The target is glutaredoxin-1 from Eimeriidae: MELKSSRDVPQWAEELIRGHAITVFAKTPCPFCRIAIEALTSLNVSDMHVEEIDKSHYCDAIQDFLEEKTGARSVPRVFIAGKFFGGGDDTVAGVRSGAVQRLLGI

The starting design is a 69-residue minibinder: MRVIELMRNVYYVVDEDGREYVVFLMGGLWYAIPVPRPESPEDVERLRRIFGDYFGDDFVDRLLRALRQ

Here is the predicted structure of the unmutated complex.
């Protein structure tokens, strides 16, 4: 789905979340996003999507949706198997503990 | 070497070569991020974008105070 209006953000985001084993909403300059993404990349999951929301004209609308869905506007926002998993701290901890791997069946 | 605790598990560090870092605990691991020393209001805004969203603006104020030394 191509994002053409702020009204399309919820459907667009839900399709991304449902459409991938891992979906990360991130911002390009964010080192915490980079750390979380590197941890997830180490799992060698081919179906991982990183959305750099700061490159979108609809960045604020996307962050509003993420706040409503997850409780916070901060990045990263990480979804595993269609469900919100956590931010950067939770993601790194989850990869270390095996929690992420268990949700993915790996 | 110089170390100032800015908040729980987050430190401003100056190494023996004078390089400045924010050192922090994330998901049970320690990380170090180089800190660009701000020389303009634009540089301060860059620090707020890097650290403020994740650690909060109060943290950035403490970091700026530490950098002035």
């Amino acid at each position: 789905m191509e994002l053409k209006s702020s009204r399309d953000v919820p459907q667009w985001a839900e399709e991304l979340i449902r459409g991938h084993a891992i979906t990360v909403f991130a911002k390009t300059p964010c080192p915490f996003c980079r750390i979380a993404i590197e941890a997830l990349t180490s799992l060698n999951v081919s179906d991982m999507h990183v959305e750099e929301i700061d490159k979108s004209h609809y960045c604020d609308a996307i962050q509003d949706f993420l706040e409503e869905k997850t409780g916070a506007r901060s990045v990263p926002r990480v979804f595993i198997a269609g469900k919100f998993f956590g931010g950067g701290d939770d993601t790194v901890a989850g990869v270390r503990s095996g929690a992420v791997q268990r949700l993915l069946g790996i | 070497m110089r170390v100032i605790e800015l908040m729980r598990n987050v430190y401003y560090v100056v190494d023996e070569d004078g390089r400045e870092y924010v050192v922090f605990l994330m998901g049970g691991l320690w990380y170090a991020i180089p800190v660009p020393r701000p020389e303009s209001p634009e540089d301060v805004e860059r620090l707020r974008r890097i650290f403020g969203d994740y650690f909060g603006d109060d943290f950035v104020d403490r970091l700026l105070r530490a950098l002035r030394q």

The site centers on a hydrophobic patch formed by target P31, F32 and I35. The binder covers it with F24 and M26 from strand 3, Y31 and I33 from strand 4, and I50, F51, Y54 and F55 from helix 1. Alongside, the binder's G27–G28 loop makes backbone hydrogen bonds to target D89 and R96, while its D53 bonds to the backbone of target V75.

All structures and binding changes here are computed, not measured. Each mutant is built on the incumbent, the best design so far, and residues belong to the binder unless marked as the target's.

The first mutant combines R46→E and Y54→R in helix 1. The modeled complex suggests that binding stays about the same, so the starting design remains the incumbent. Y54 lies against target F32 and hydrogen-bonds to the backbone of target D89; arginine keeps the packing and forms a salt bridge with that aspartate instead. E46 only grazes target P29. One polar link may simply be replacing another.

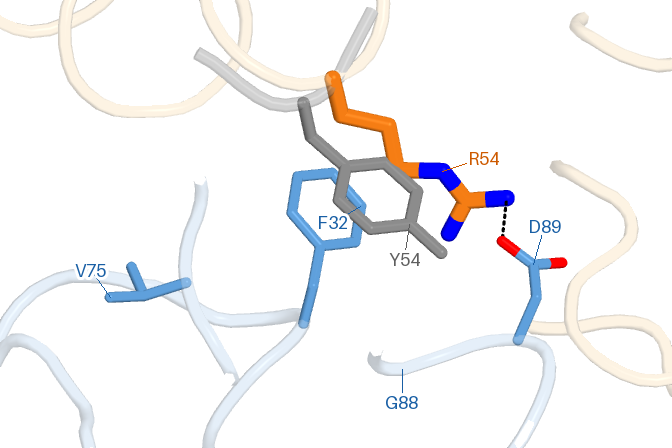
Y54→R beside target F32, V75, G88 and D89, with the old side chain gray, the new one orange and target residues blue. These views use one predicted model apiece and draw its polar contacts as dashes; only those that persist from model to model count as bonds in the text.

M26→L in strand 3, paired with I50→L in helix 1, is expected to weaken the complex. L26 retains target I35 and G88 and picks up target D89, but gives up target F32 and V92. G28 also loses its bond to target R96. Since position 50 still meets target P31, a plausible cause is that branched leucine cannot match methionine's flexible reach.

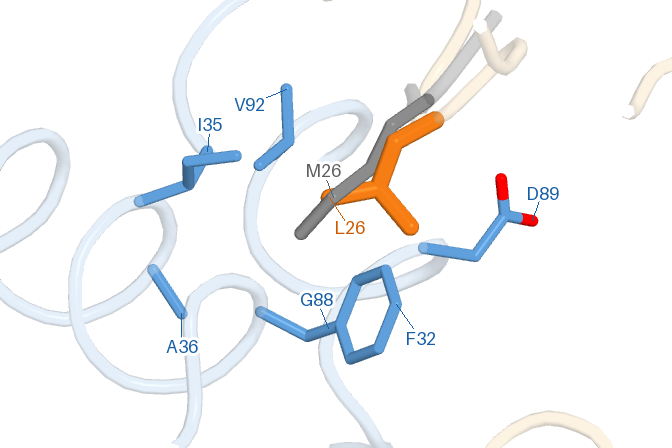
M26→L among target F32, I35, A36, G88, D89 and V92.

For P36→E in a loop and R49→M in helix 1, the predicted binding outlook is positive, and both edits enter the incumbent. Position 36 has no stable contact before or after. R49 has none either, but M49 settles against target P29. A nonpolar chain suits that proline ring and probably extends the interface, although the two edits are not tested separately.

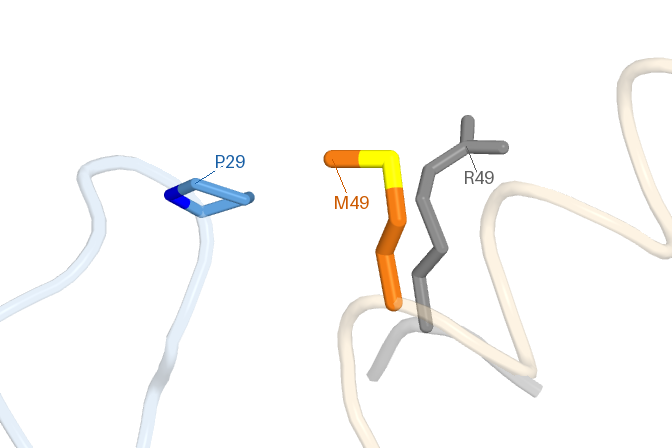
R49→M next to target P29.

The mutant carrying F24→Y and L29→F is predicted to bind far less tightly than the incumbent. F24 normally covers target F32 and I35, and L29, in strand 4, leans on target R96. The mutant cannot be placed reliably on the target, so its contacts are unknown. A buried hydroxyl or an oversized ring could be responsible.

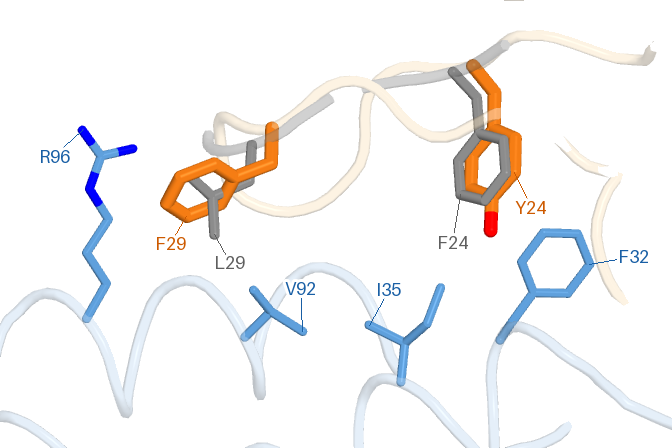
F24→Y and L29→F with target F32, I35, V92 and R96.

With M49→V and D53→T, computed binding is much lower. In the incumbent, M49 touches target P29, while D53 now forms a salt bridge with target K27 and rests on target S74. The replacements hardly reach these partners. Valine is shorter, threonine has no charge, and both are β-branched residues that helices tend to disfavor, so several costs may add up.

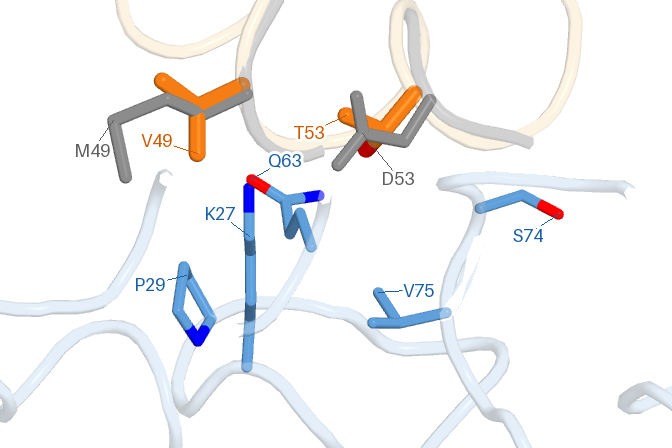
D53→T and M49→V with target K27, P29, Q63, S74 and V75.

If L25→G and F51→Y are made, the binder is predicted to bind worse. Position 25 only brushes target D89 either way, and Y51 still meets target F32, though I33 loses its contact with that ring. These small shifts explain little. Glycine may loosen strand 3, or tyrosine's hydroxyl may fit poorly among hydrophobic neighbors.

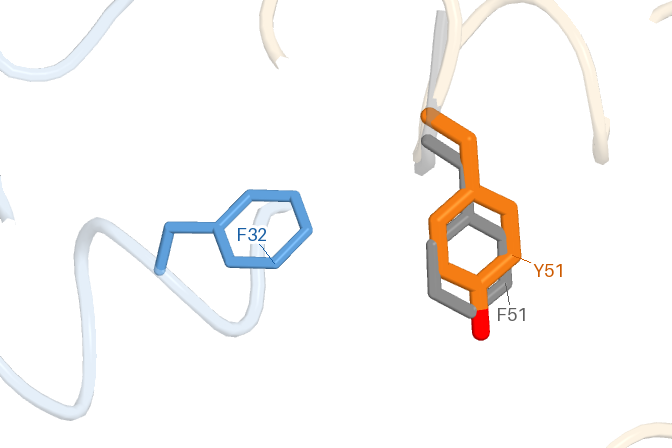
F51→Y beside target F32.

Modeling suggests that G28→K with I50→V loosens binding greatly. The backbone bonds from both G27 and G28 to target R96 disappear, whereas V50 stays on target P31. Glycine permits turns that other residues adopt with difficulty, and lysine brings positive charge near an arginine, making the loop edit a reasonable suspect.

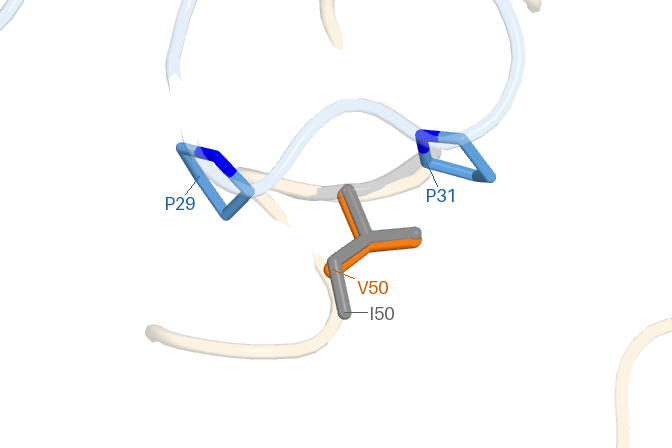
I50→V near target P29 and P31.

Together, E20→P in strand 3, I33→V in strand 4 and G52→E in helix 1 are expected to weaken the complex. The smaller V33 keeps target P31 but not target F32, and positions 20 and 52 make no lasting contact. Elsewhere, M49 leaves target P29, D53 leaves target S74, and Y54 loses its bond to target D89. Proline lacks the backbone NH used in strand pairing, so E20→P may disturb the interface from a distance.

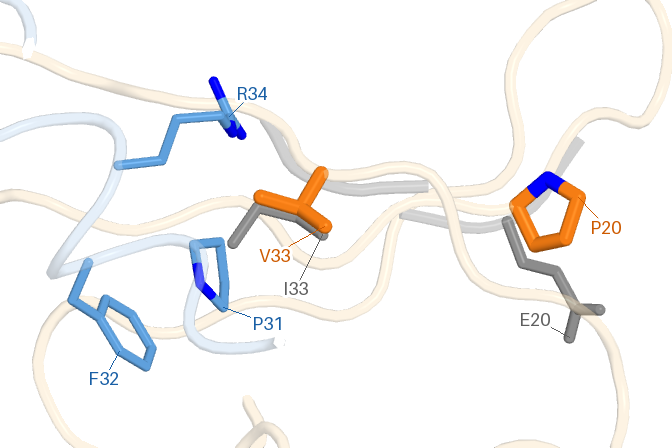
I33→V and E20→P with target P31, F32 and R34.

For Y31→M with F51→L, the computed outlook is strongly negative. M31 still touches target I35 and L51 still touches target F32. However, although I50 gains target P29, M49 loses it, and the polar links from D53 to target K27 and from Y54 to target D89 vanish. The two aromatic rings may help hold helix 1 in position.

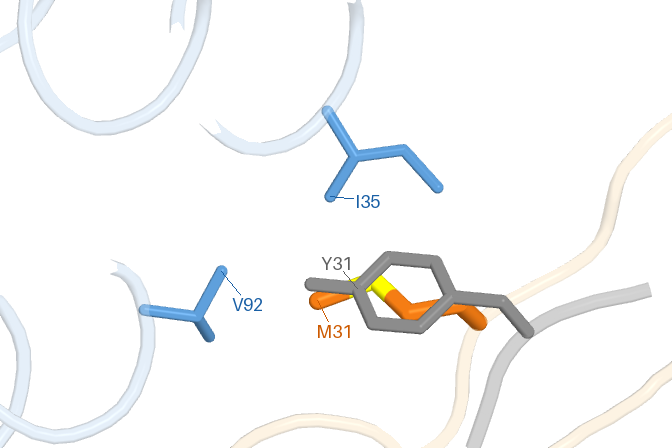
Y31→M beside target I35 and V92.

The I50→V, D53→E and Y54→A mutant is expected to bind far less tightly. V50 remains on target P31, and E53 preserves the salt bridge with target K27. A54 touches target P31 and F32 but cannot make tyrosine's bond to target D89, and both I33 and F51 come away from target F32. Removing so much side-chain volume probably leaves this cluster underfilled.

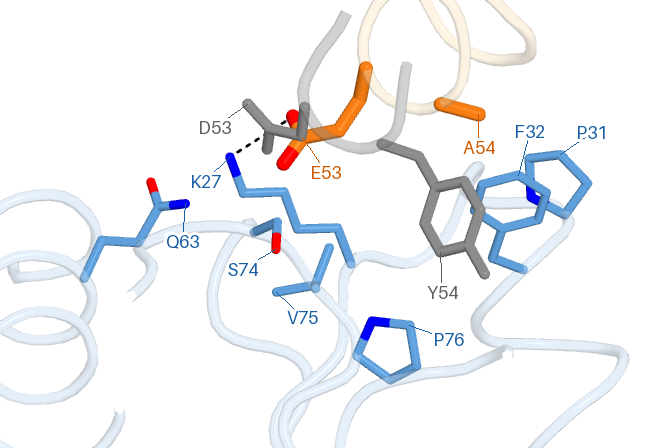
D53→E and Y54→A with target K27, P31, F32, Q63, S74, V75 and P76.

With I33→R, I50→M and D53→E, predicted binding is much lower. M50 spans target P29 and P31, and E53 pairs with target K27 while hydrogen-bonding to target Q63. R33, however, abandons target P31 and F32 for target I35. The cost of putting a charge into the hydrophobic patch may outweigh the added contacts.

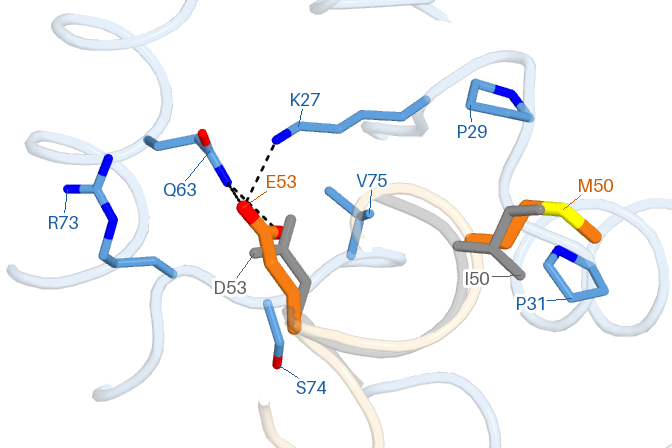
D53→E and I50→M with target K27, P29, P31, Q63, R73, S74 and V75.

Making F24→W and Y54→R is predicted to leave binding far worse. R54 again forms a salt bridge with target D89. W24 keeps target F32 and I35, but M26 slips off target V92 and I33 off target F32. Because Y54→R is tolerated in the first mutant, crowding by the larger tryptophan is the likelier cause, though the backgrounds differ.

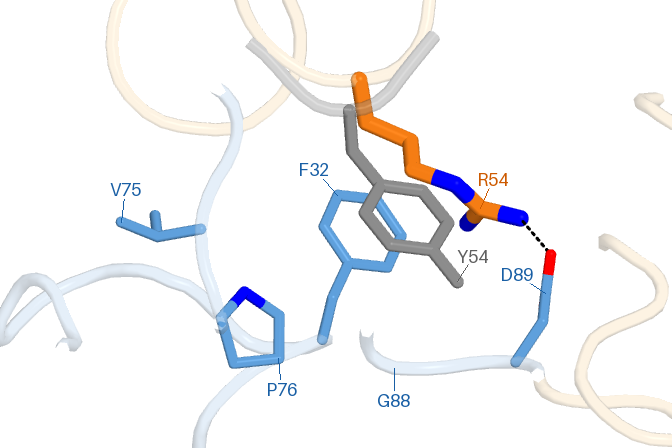
Y54→R with target F32, V75, P76, G88 and D89.

The modeled complex suggests that L25→N with L29→W loosens binding. N25, like leucine, only skims target D89. W29 still lies against target R96, but G27 loses its bond to that arginine and D53 parts from target S74. The bulky indole may displace the arginine, and asparagine may support strand 3 less well.

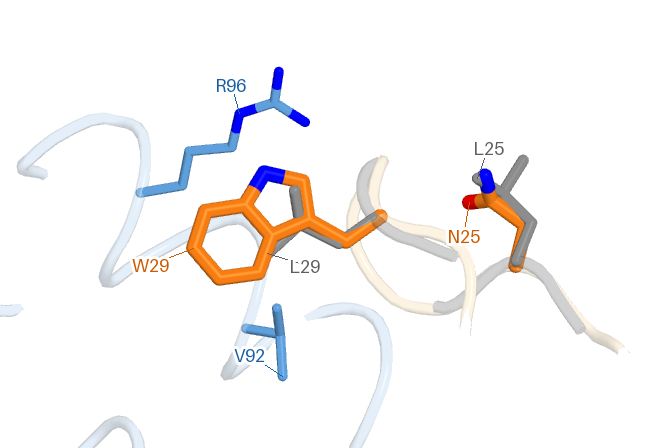
L29→W and L25→N with target V92 and R96.

I50→M and F55→L, both in helix 1, are expected to strengthen the complex, and this mutant becomes the incumbent. Where isoleucine reaches only target P31, methionine also reaches target P29, while L55 maintains the contact with target F32. D53 shifts from target S74 to target V75, and I33 releases target F32. Broader nonpolar coverage of the prolines may help, as may repacking around the smaller leucine. The earlier setback involving I50→M could therefore reflect its companion edits.

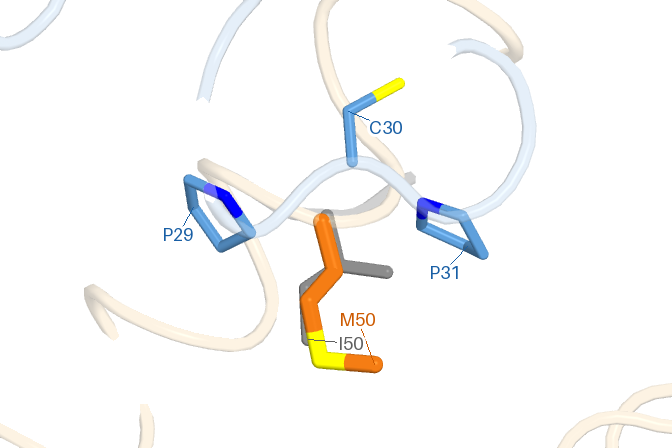
I50→M beside target P29, C30 and P31.

For I33→V, G52→E and D53→P, the predicted outlook is positive, and all three join the incumbent. V33 keeps target P31, and E52 has no stable partner. P53 gives up aspartate's salt bridge with target K27 and hydrogen bond to target Q63. Instead, it packs against that lysine and makes a backbone-to-backbone hydrogen bond with target V75. Proline may fix the backbone in a shape suited to this bond. The other two edits also appear in a weaker mutant, which points toward P53 without isolating it.

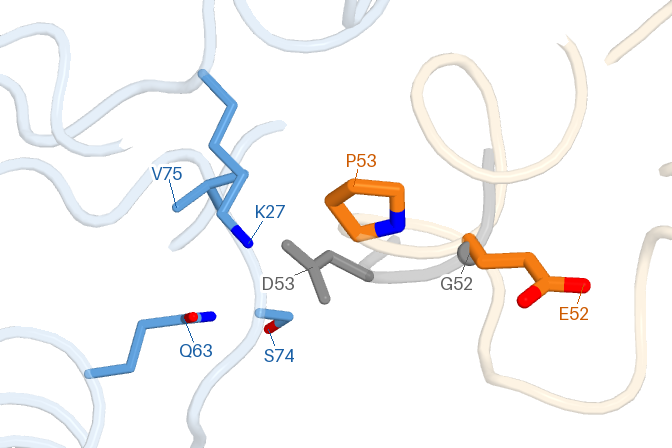
D53→P and G52→E with target K27, Q63, S74 and V75.

The F24→G, L25→Y and Y54→L mutant is predicted to bind far less tightly than this incumbent. G24 loses both target F32 and I35, and Y25 scarcely reaches target D89. L54 holds target F32 but drops tyrosine's contact with target P76 and its bond to target D89. Stripping two rings from the center of the interface probably accounts for the decline.

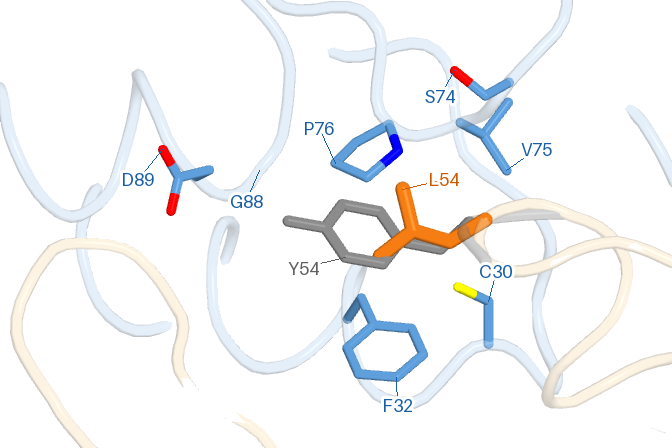
Y54→L with target C30, F32, S74, V75, P76, G88 and D89.

With M26→N, G28→T and P53→E, computed binding is much lower. No dependable bound arrangement emerges, so only the old contacts offer clues. The edits put a polar group where M26 fits among target F32, I35, A36, G88 and V92, and they replace two residues whose backbones bond to target R96 and V75. Any of these could contribute.

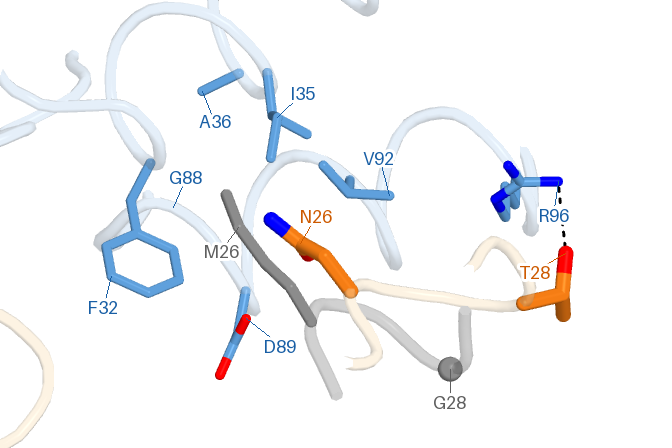
M26→N and G28→T with target F32, I35, A36, G88, D89, V92 and R96.

The best design carries I33→V, P36→E, R49→M, I50→M, G52→E, D53→P and F55→L. Its interface is modeled with confidence, and it is predicted to bind far better than the start.

Its sequence is: MRVIELMRNVYYVVDEDGREYVVFLMGGLWYAVPVERPESPEDVERLRMMFEPYLGDDFVDRLLRALRQ

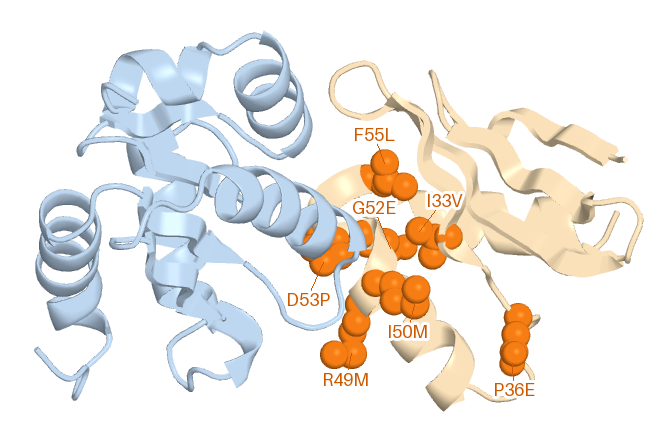
The whole final complex, with the target pale blue, the binder pale orange and side chains that differ from the start as orange spheres.

Against this target, the predictions favor a close-fitting hydrophobic cover for target F32 and I35: aromatic F24, Y31, F51 and Y54, flexible M26, and nonpolar L55. Y54 adds a hydrogen bond to the backbone of target D89. Modest aliphatic residues suit position 33, on target P31, and position 29, on target R96. The preferred design also has methionines at 49 and 50 reaching target P29, glycines at 27 and 28 offering their backbone to target D89 and R96, and proline at 53 beside target K27 and V75.

Because the edits come in groups, the warnings are inferences. The predictions argue against enlarging or removing the ring at 24, shortening M26, giving G28 a side chain, adding bulk at 29, charging position 33, replacing Y31 or F51, and putting a smaller nonpolar residue at 54. They also favor keeping new glycines and prolines out of strand 3.